The target is an Immunity protein 30 domain-containing protein from Gammaproteobacteria.

Target sequence: MYNKFDVCVSDFSKESEPGDYWYDCAILEATEILKEFNNNDWELLLTQLKLKPIFWQKRLVECLGDLHNSYELEVLLNIINTNNEDLFISCVDTLRLLNLSNLDNSKKEQLLSKIDILFQNASSPVKRVLEEFIKKLVE

Starting minibinder sequence: MPKTQSELIREAIAELYDVSEIPPDSLRFIIPLMYREARLRGIFGPNLSAEAIREVVKEVLDEYL

This is the structural model for those sequences.
């Protein structure tokens, strides 16, 4: 199933803004493919992740949040170390949907520090995303 | 031709707000949140409707703008 997901996502990974067809149609197909992943598919995704373009990683993050799968958190924690601000914010927005009770305090502090830096110059909608994530971390 | 999710989202924004008063950078970050919320609620395919999309758009705009 990994190759099927990769082919699907790769067509929308050339730009930061993937266009209407991704949001109207292709993301639903990509998400259904992820629901069919077995453990081997997820492990392959994790080993390939750092080799994939930033925009491929962004399309993947857009598919996460509602699979009810322990691999979602592992993937997001891998991607969130990025220097790309847009991708980081996409990860934060997605993490709001997940159970973070197993996230260690060292990682929470690292994320809060990065959020504090970004918050100062963030637009109002980005500030809202960051604020909701902070609330999630203190639950 | 039936309207797409993206067409319904753009129409709902235009109905609920004066788009010229919304900063373009704010819309760029908010629109993906509308897609995510609609998807989480199952508002696609046979469940897609203008009324359901309008409700999602209003809730997201009220929260983030």
């Amino acid at each position: 199933m990994y190759n099927k997901f990769d082919v699907c996502v790769s067509d929308f990974s050339k730009e930061s803004e993937p266009g209407d067809y991704w949001y109207d149609c292709a993301i639903l197909e990509a998400t259904e493919i992820l629901k069919e992943f077995n453990n081997n598919d997820w492990e392959l995704l994790l080993t390939q992740l750092k080799l994939k373009p930033i925009f491929w990683q962004k399309r993947l993050v857009e598919c996460l949040g509602d699979l009810h799968n322990s691999y979602e958190l592992e993937v997001l924690l891998n991607i969130i170390n990025t220097n790309n601000e847009d991708l980081f914010i996409s990860c934060v927005d997605t993490l709001r949907l997940l159970n973070l009770s197993n996230l260690d305090n060292s990682k929470k502090e690292q994320l809060l520090s990065k959020i504090d830096i970004l918050f100062q110059n963030a637009s109002s909608p980005v500030k809202r995303v960051l604020e909701e994530f902070i609330k999630k971390l203190v639950e | 031709m039936p309207k797409t999710q993206s067409e319904l989202i753009r129409e709902a924004i235009a109905e609920l707000y004066d788009v010229s008063e919304i900063p373009p950078d704010s819309l760029r970050f908010i629109i993906p949140l509308m897609y995510r919320e609609a998807r989480l609620r199952g508002i696609f395919g046979p469940n897609l409707s203008a009324e359901a999309i309008r409700e999602v758009v209003k809730e997201v705009l009220d929260e983030y703008l």

Nothing here was measured: all structures and effects on binding are a model's predictions.

What happens when the binder takes L33N and R36I together? Leu33 only grazes the target's Asp93, while Arg36, also on helix 2, forms a salt bridge with it, hydrogen-bonds to target Thr94 and the Leu64 backbone, and rests against Leu97.

Computed binding goes down sharply, and the binder can no longer be placed reliably. Losing arginine's polar contacts is a likely cause, though the two replacements cannot be separated.

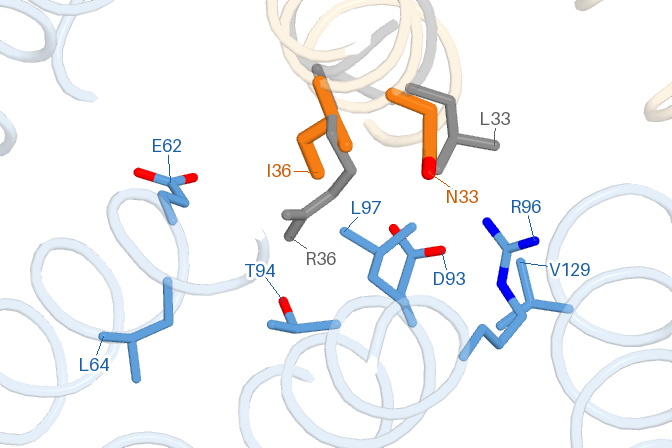
L33N and R36I near target Asp93, Thr94 and Leu97, with old side chains gray, new ones orange and target residues blue. The close-ups each come from a single predicted structure, whose polar contacts are dashed; the text counts only contacts that most of the models share.

What does P32K do in helix 2, where the binder's proline just brushes target Tyr23?

It is predicted to boost binding greatly, and this variant becomes the incumbent. Lys32 lies against Tyr23 and forms a salt bridge with target Glu17, apparently outweighing the like charge of target Lys58 nearby. Removing proline may also steady the helix. Binder Arg36 shifts its hydrogen bonds from target Leu64 and Thr94 to the Asp93 backbone.

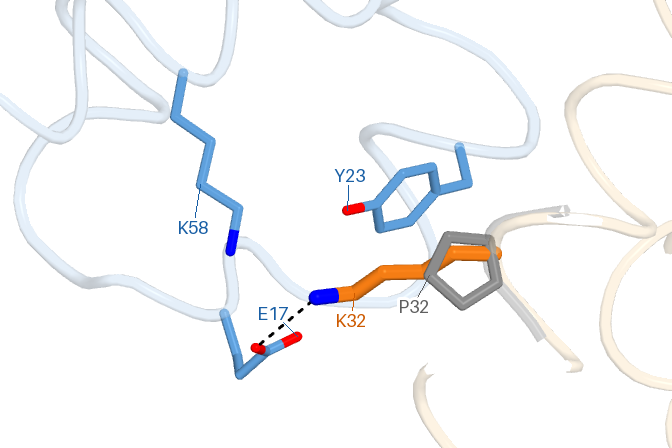
P32K beside target Glu17, Tyr23 and Lys58.

How do S6R and R28H fare together? On the binder's helix 1, Ser6 touches target Asp20 and hydrogen-bonds to Asp24 through both backbone and side chain. Binder Arg28 leans on target Glu17.

The pair is predicted to diminish binding severely, leaving no dependable bound arrangement. Arginine may be too large for the serine's place, but either replacement could contribute.

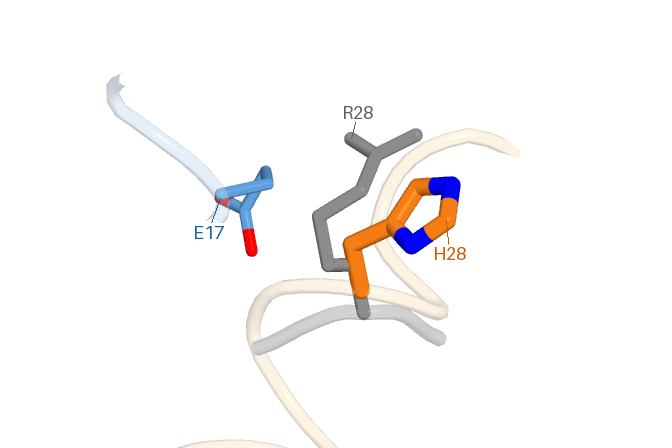
R28H beside target Glu17.

What follows from S6K alone, replacing the serine that meets target Asp20 and Asp24?

Computed binding goes down. Lys6 forms a salt bridge with Asp20, but both of the serine's hydrogen bonds disappear, and binder Arg10 loses its own bridge to Asp20. A new hydrogen bond from binder Tyr35 to Asp24 seems not to repay these losses.

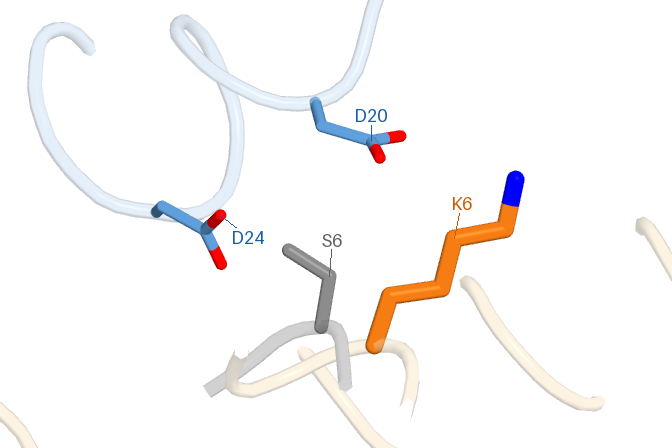
S6K with target Asp20 and Asp24.

What if S6Y is paired with Y64F? Binder Ser6 bonds to target Asp24, while Tyr64, on the binder's helix 3, hydrogen-bonds to target Arg96 and touches Pro125 and Arg128.

Predicted binding drops steeply, and the model finds no convincing complex. Crowding at position 6 and the missing hydroxyl at position 64 are both plausible causes.

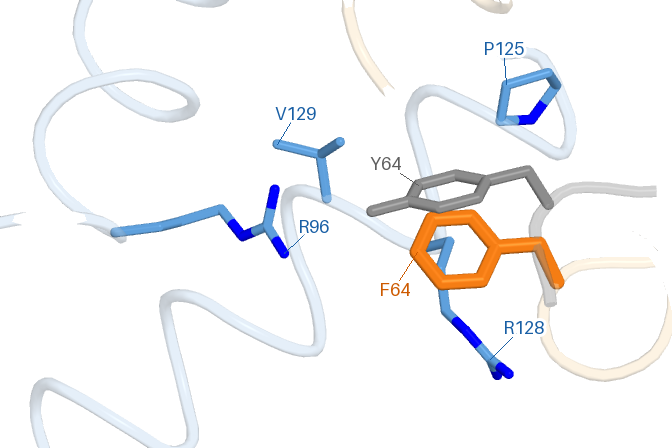
Y64F among target Arg96, Pro125 and Arg128.

Does F44Y matter, adding a hydroxyl to a binder loop ring that rests on target Leu28?

Computed binding goes up, and Tyr44 joins Lys32 in the incumbent. The ring still meets Leu28 and gains no partner, so the contacts do not explain the improvement. A hydroxyl might suit a ring edge exposed to water.

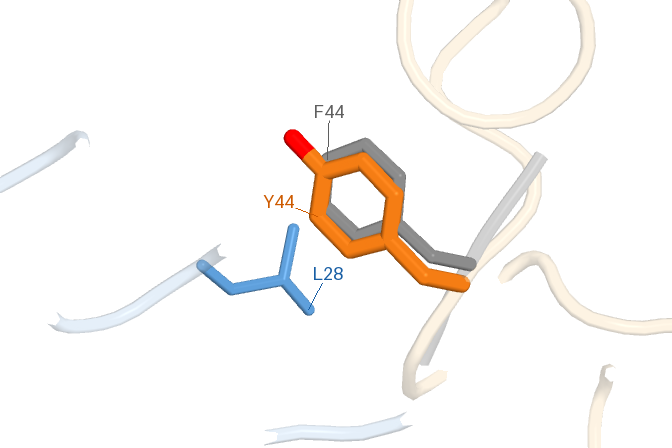
F44Y beside target Leu28.

What comes of S6T, which adds a methyl group to the binder residue facing target Asp20 and Asp24?

It is predicted to diminish binding greatly. Thr6 keeps the Asp20 contact and both hydrogen bonds to Asp24, leaving the loss unexplained by contacts. Its branched side chain may strain the fit near the start of helix 1.

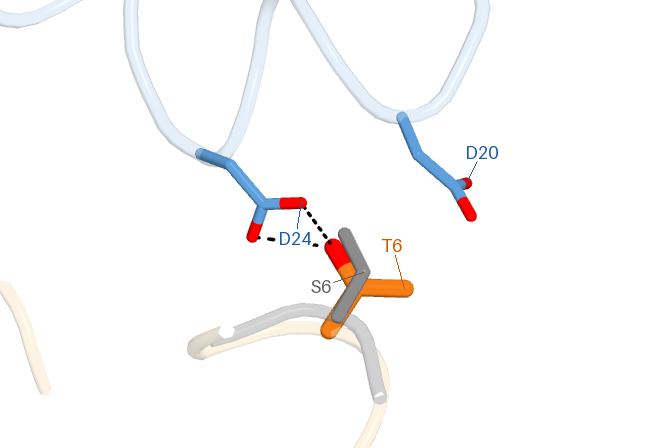
S6T with target Asp20 and Asp24.

How does the binder respond to L40V, shortening a helix 2 side chain that touches target Asp66 and Leu97?

Computed binding holds about level, and the incumbent keeps leucine. Val40 reaches Leu97 but not Asp66, suggesting that the latter contact contributes little.

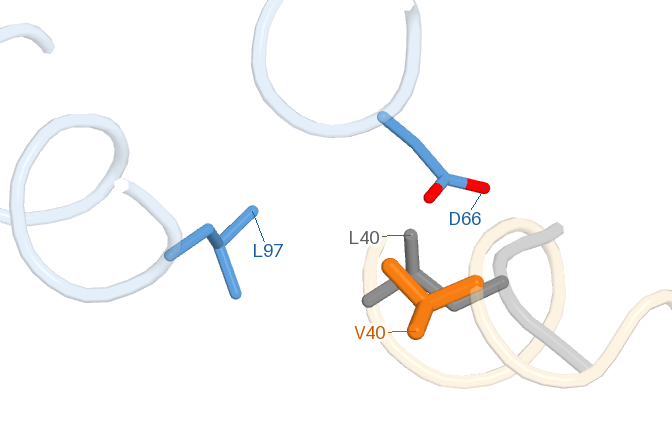
L40V near target Asp66 and Leu97.

What is the effect of R36M? The binder's arginine now holds target Asp93 by a salt bridge and a hydrogen bond to its backbone, touches Leu97, and sits near the positive Arg96.

Computed binding goes down a long way. Met36 only skims target Glu62 and Leu64, although binder Leu33 gains contact with target Val129 and binder Arg39 bonds to target Thr31. Length and flexibility apparently cannot substitute for the charged group that engages Asp93.

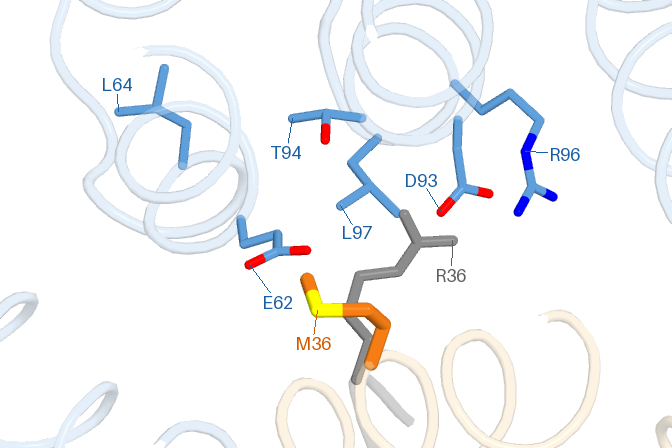
R36M among target Glu62, Leu64, Asp93 and Leu97.

What does reversing a charge with R28D do, given that binder Arg28 lies against target Glu17?

Predicted binding is essentially unchanged, and the replacement is not kept. Asp28 has no lasting contact with the target, so this position appears peripheral.

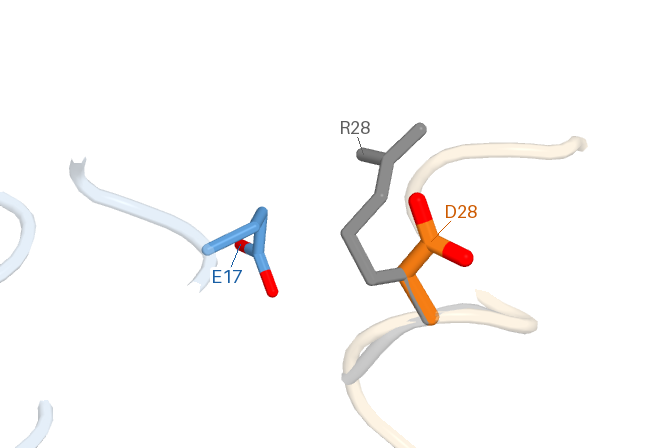
R28D beside target Glu17.

How do the loop replacements Y44P and S49D turn out? Binder Tyr44 covers target Leu28, whereas binder Ser49 has no regular partner across the interface.

Together they are predicted to diminish binding strongly. Neither new residue holds on to the target, and binder Arg39 loses its contact with target Ile27. Binder Arg36 also returns to its earlier hydrogen bonds. Losing the ring or reshaping the loop could be responsible, but a cost from Asp49 cannot be excluded.

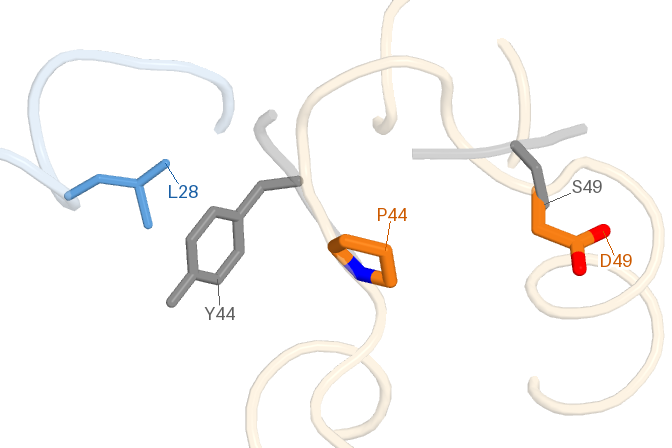
Y44P and S49D, shown with target Leu28.

What results from R10Q with R36H, where the binder's arginines form salt bridges with target Asp20 and Asp93, respectively?

Computed binding falls heavily, and the binder's placement becomes uncertain. Glutamine is neutral and histidine mostly so, which probably removes both bridges, though the share of each is unknown.

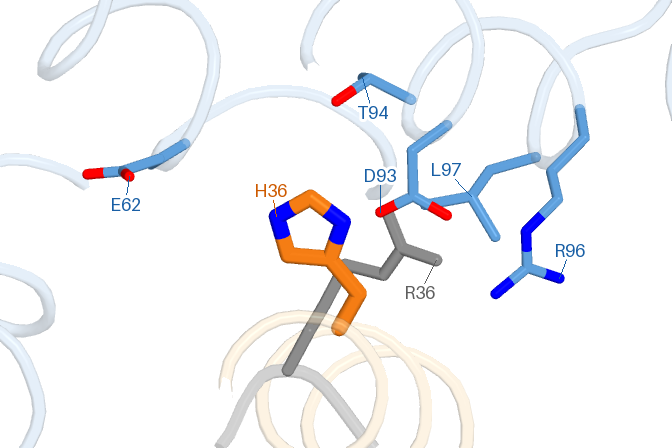
R36H near target Asp93, Arg96 and Leu97.

What about K32Y with R39I? Binder Lys32 pairs with target Glu17 and touches Tyr23. Binder Arg39 lies across target Ile27 and Leu28 and hydrogen-bonds to the Glu62 backbone.

This variant is predicted to diminish binding. Tyr32 meets Tyr23 and Glu62, and Ile39 retains both hydrophobic neighbours, but the original salt bridge and hydrogen bond are gone. Those polar links may matter more than the replacements' packing, even with binder Arg28 now bridging to Glu17.

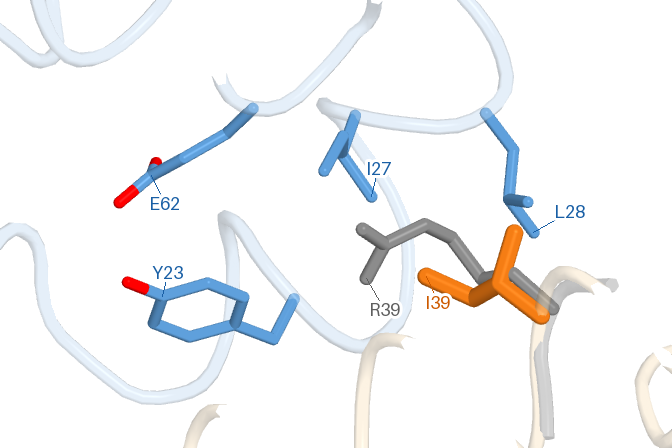
R39I with target Ile27, Leu28 and Glu62.

How does R36N compare, putting a short polar residue where the binder's arginine reaches target Asp93 and Leu97?

Computed binding goes down drastically, with no trustworthy docked structure. Read alongside the methionine variant, this suggests that the position needs both reach and positive charge.

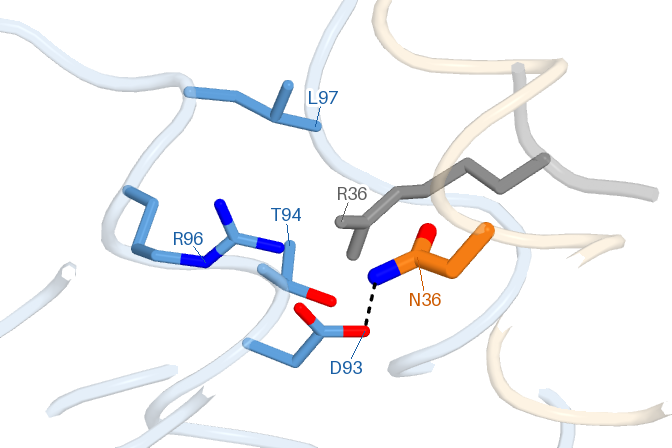
R36N near target Asp93, Thr94 and Leu97.

What happens with E63W, on helix 3, where the binder's glutamate forms a salt bridge with target Arg128?

Modelled binding stays about the same, and the incumbent stands. Trp63 rests against Arg128, perhaps exchanging the salt bridge for packing of similar worth.

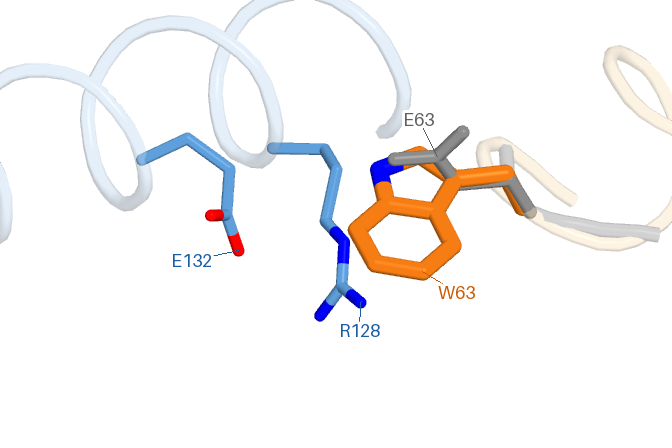
E63W beside target Arg128 and Glu132.

And if Y35M accompanies E63W? Binder Tyr35 sits against target Tyr23, while binder Glu63 pairs with target Arg128.

Here computed binding goes down. Met35 still touches Tyr23, and Trp63 meets target Glu132 and bonds through its backbone to Arg128, but binder Arg39 loses its hydrogen bond to target Glu62. Since E63W alone is neutral, Y35M is the likelier cause, perhaps because a ring fits Tyr23 better than a flexible chain.

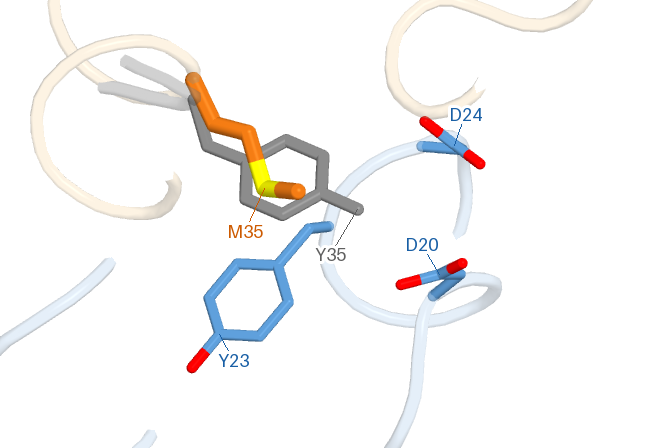
Y35M near target Asp20, Tyr23 and Asp24.

What do I30L and E63R do together? Binder Ile30 touches target Pro125, and binder Glu63 has its salt bridge to target Arg128.

They are predicted to boost binding, and both enter the incumbent. Leu30 stays on Pro125. Arg63 forms a salt bridge with target Glu132 despite lying near target Arg96, and binder Tyr64 gains packing and a hydrogen bond with Glu132. Engaging this acidic residue is a plausible reason, although neither replacement is tested alone.

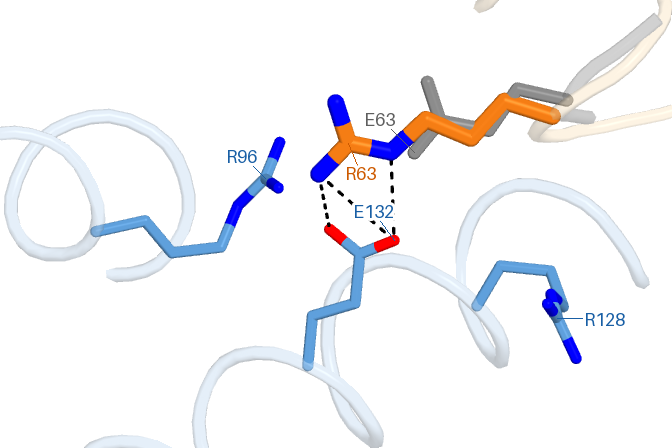
E63R among target Arg96, Arg128 and Glu132.

The best design overall carries I30L, P32K, F44Y and E63R, and its computed binding is far above that of the start.

Final sequence: MPKTQSELIREAIAELYDVSEIPPDSLRFLIKLMYREARLRGIYGPNLSAEAIREVVKEVLDRYL

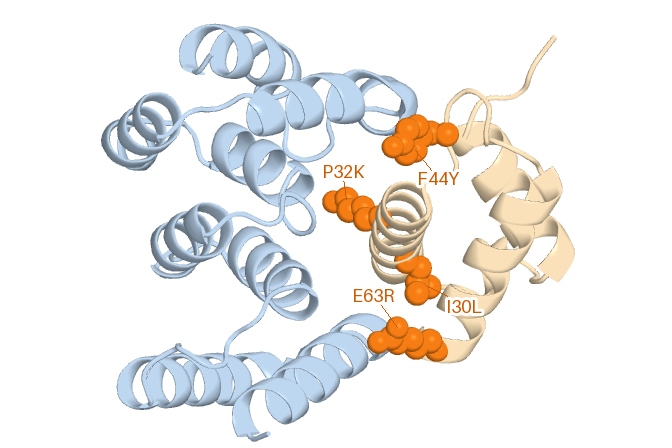
The final complex, with the target pale blue, the binder pale orange and the side chains that differ from the start as orange spheres.

Against this target, the predictions favor long, positive side chains placed opposite particular acidic residues. The clearest cases are binder Arg36 at target Asp93 and binder Lys32 at target Glu17. Binder Arg10, Arg39 and Arg63 meet target Asp20, the Glu62 backbone and Glu132, respectively, though their support comes from paired replacements. At binder position 6, a small serine bonded to target Asp24 is preferred even over threonine or lysine.

For packing, the predictions favor binder tyrosines at 35 and 44, against target Tyr23 and Leu28, while binder Phe29 and Leu30 cover the patch around target Pro125. Binder positions 28 and 40 appear more tolerant. The changes to avoid, by these predictions, are enlarging Ser6, shortening or neutralizing Arg36, and probably giving up the rings at 35 and 44.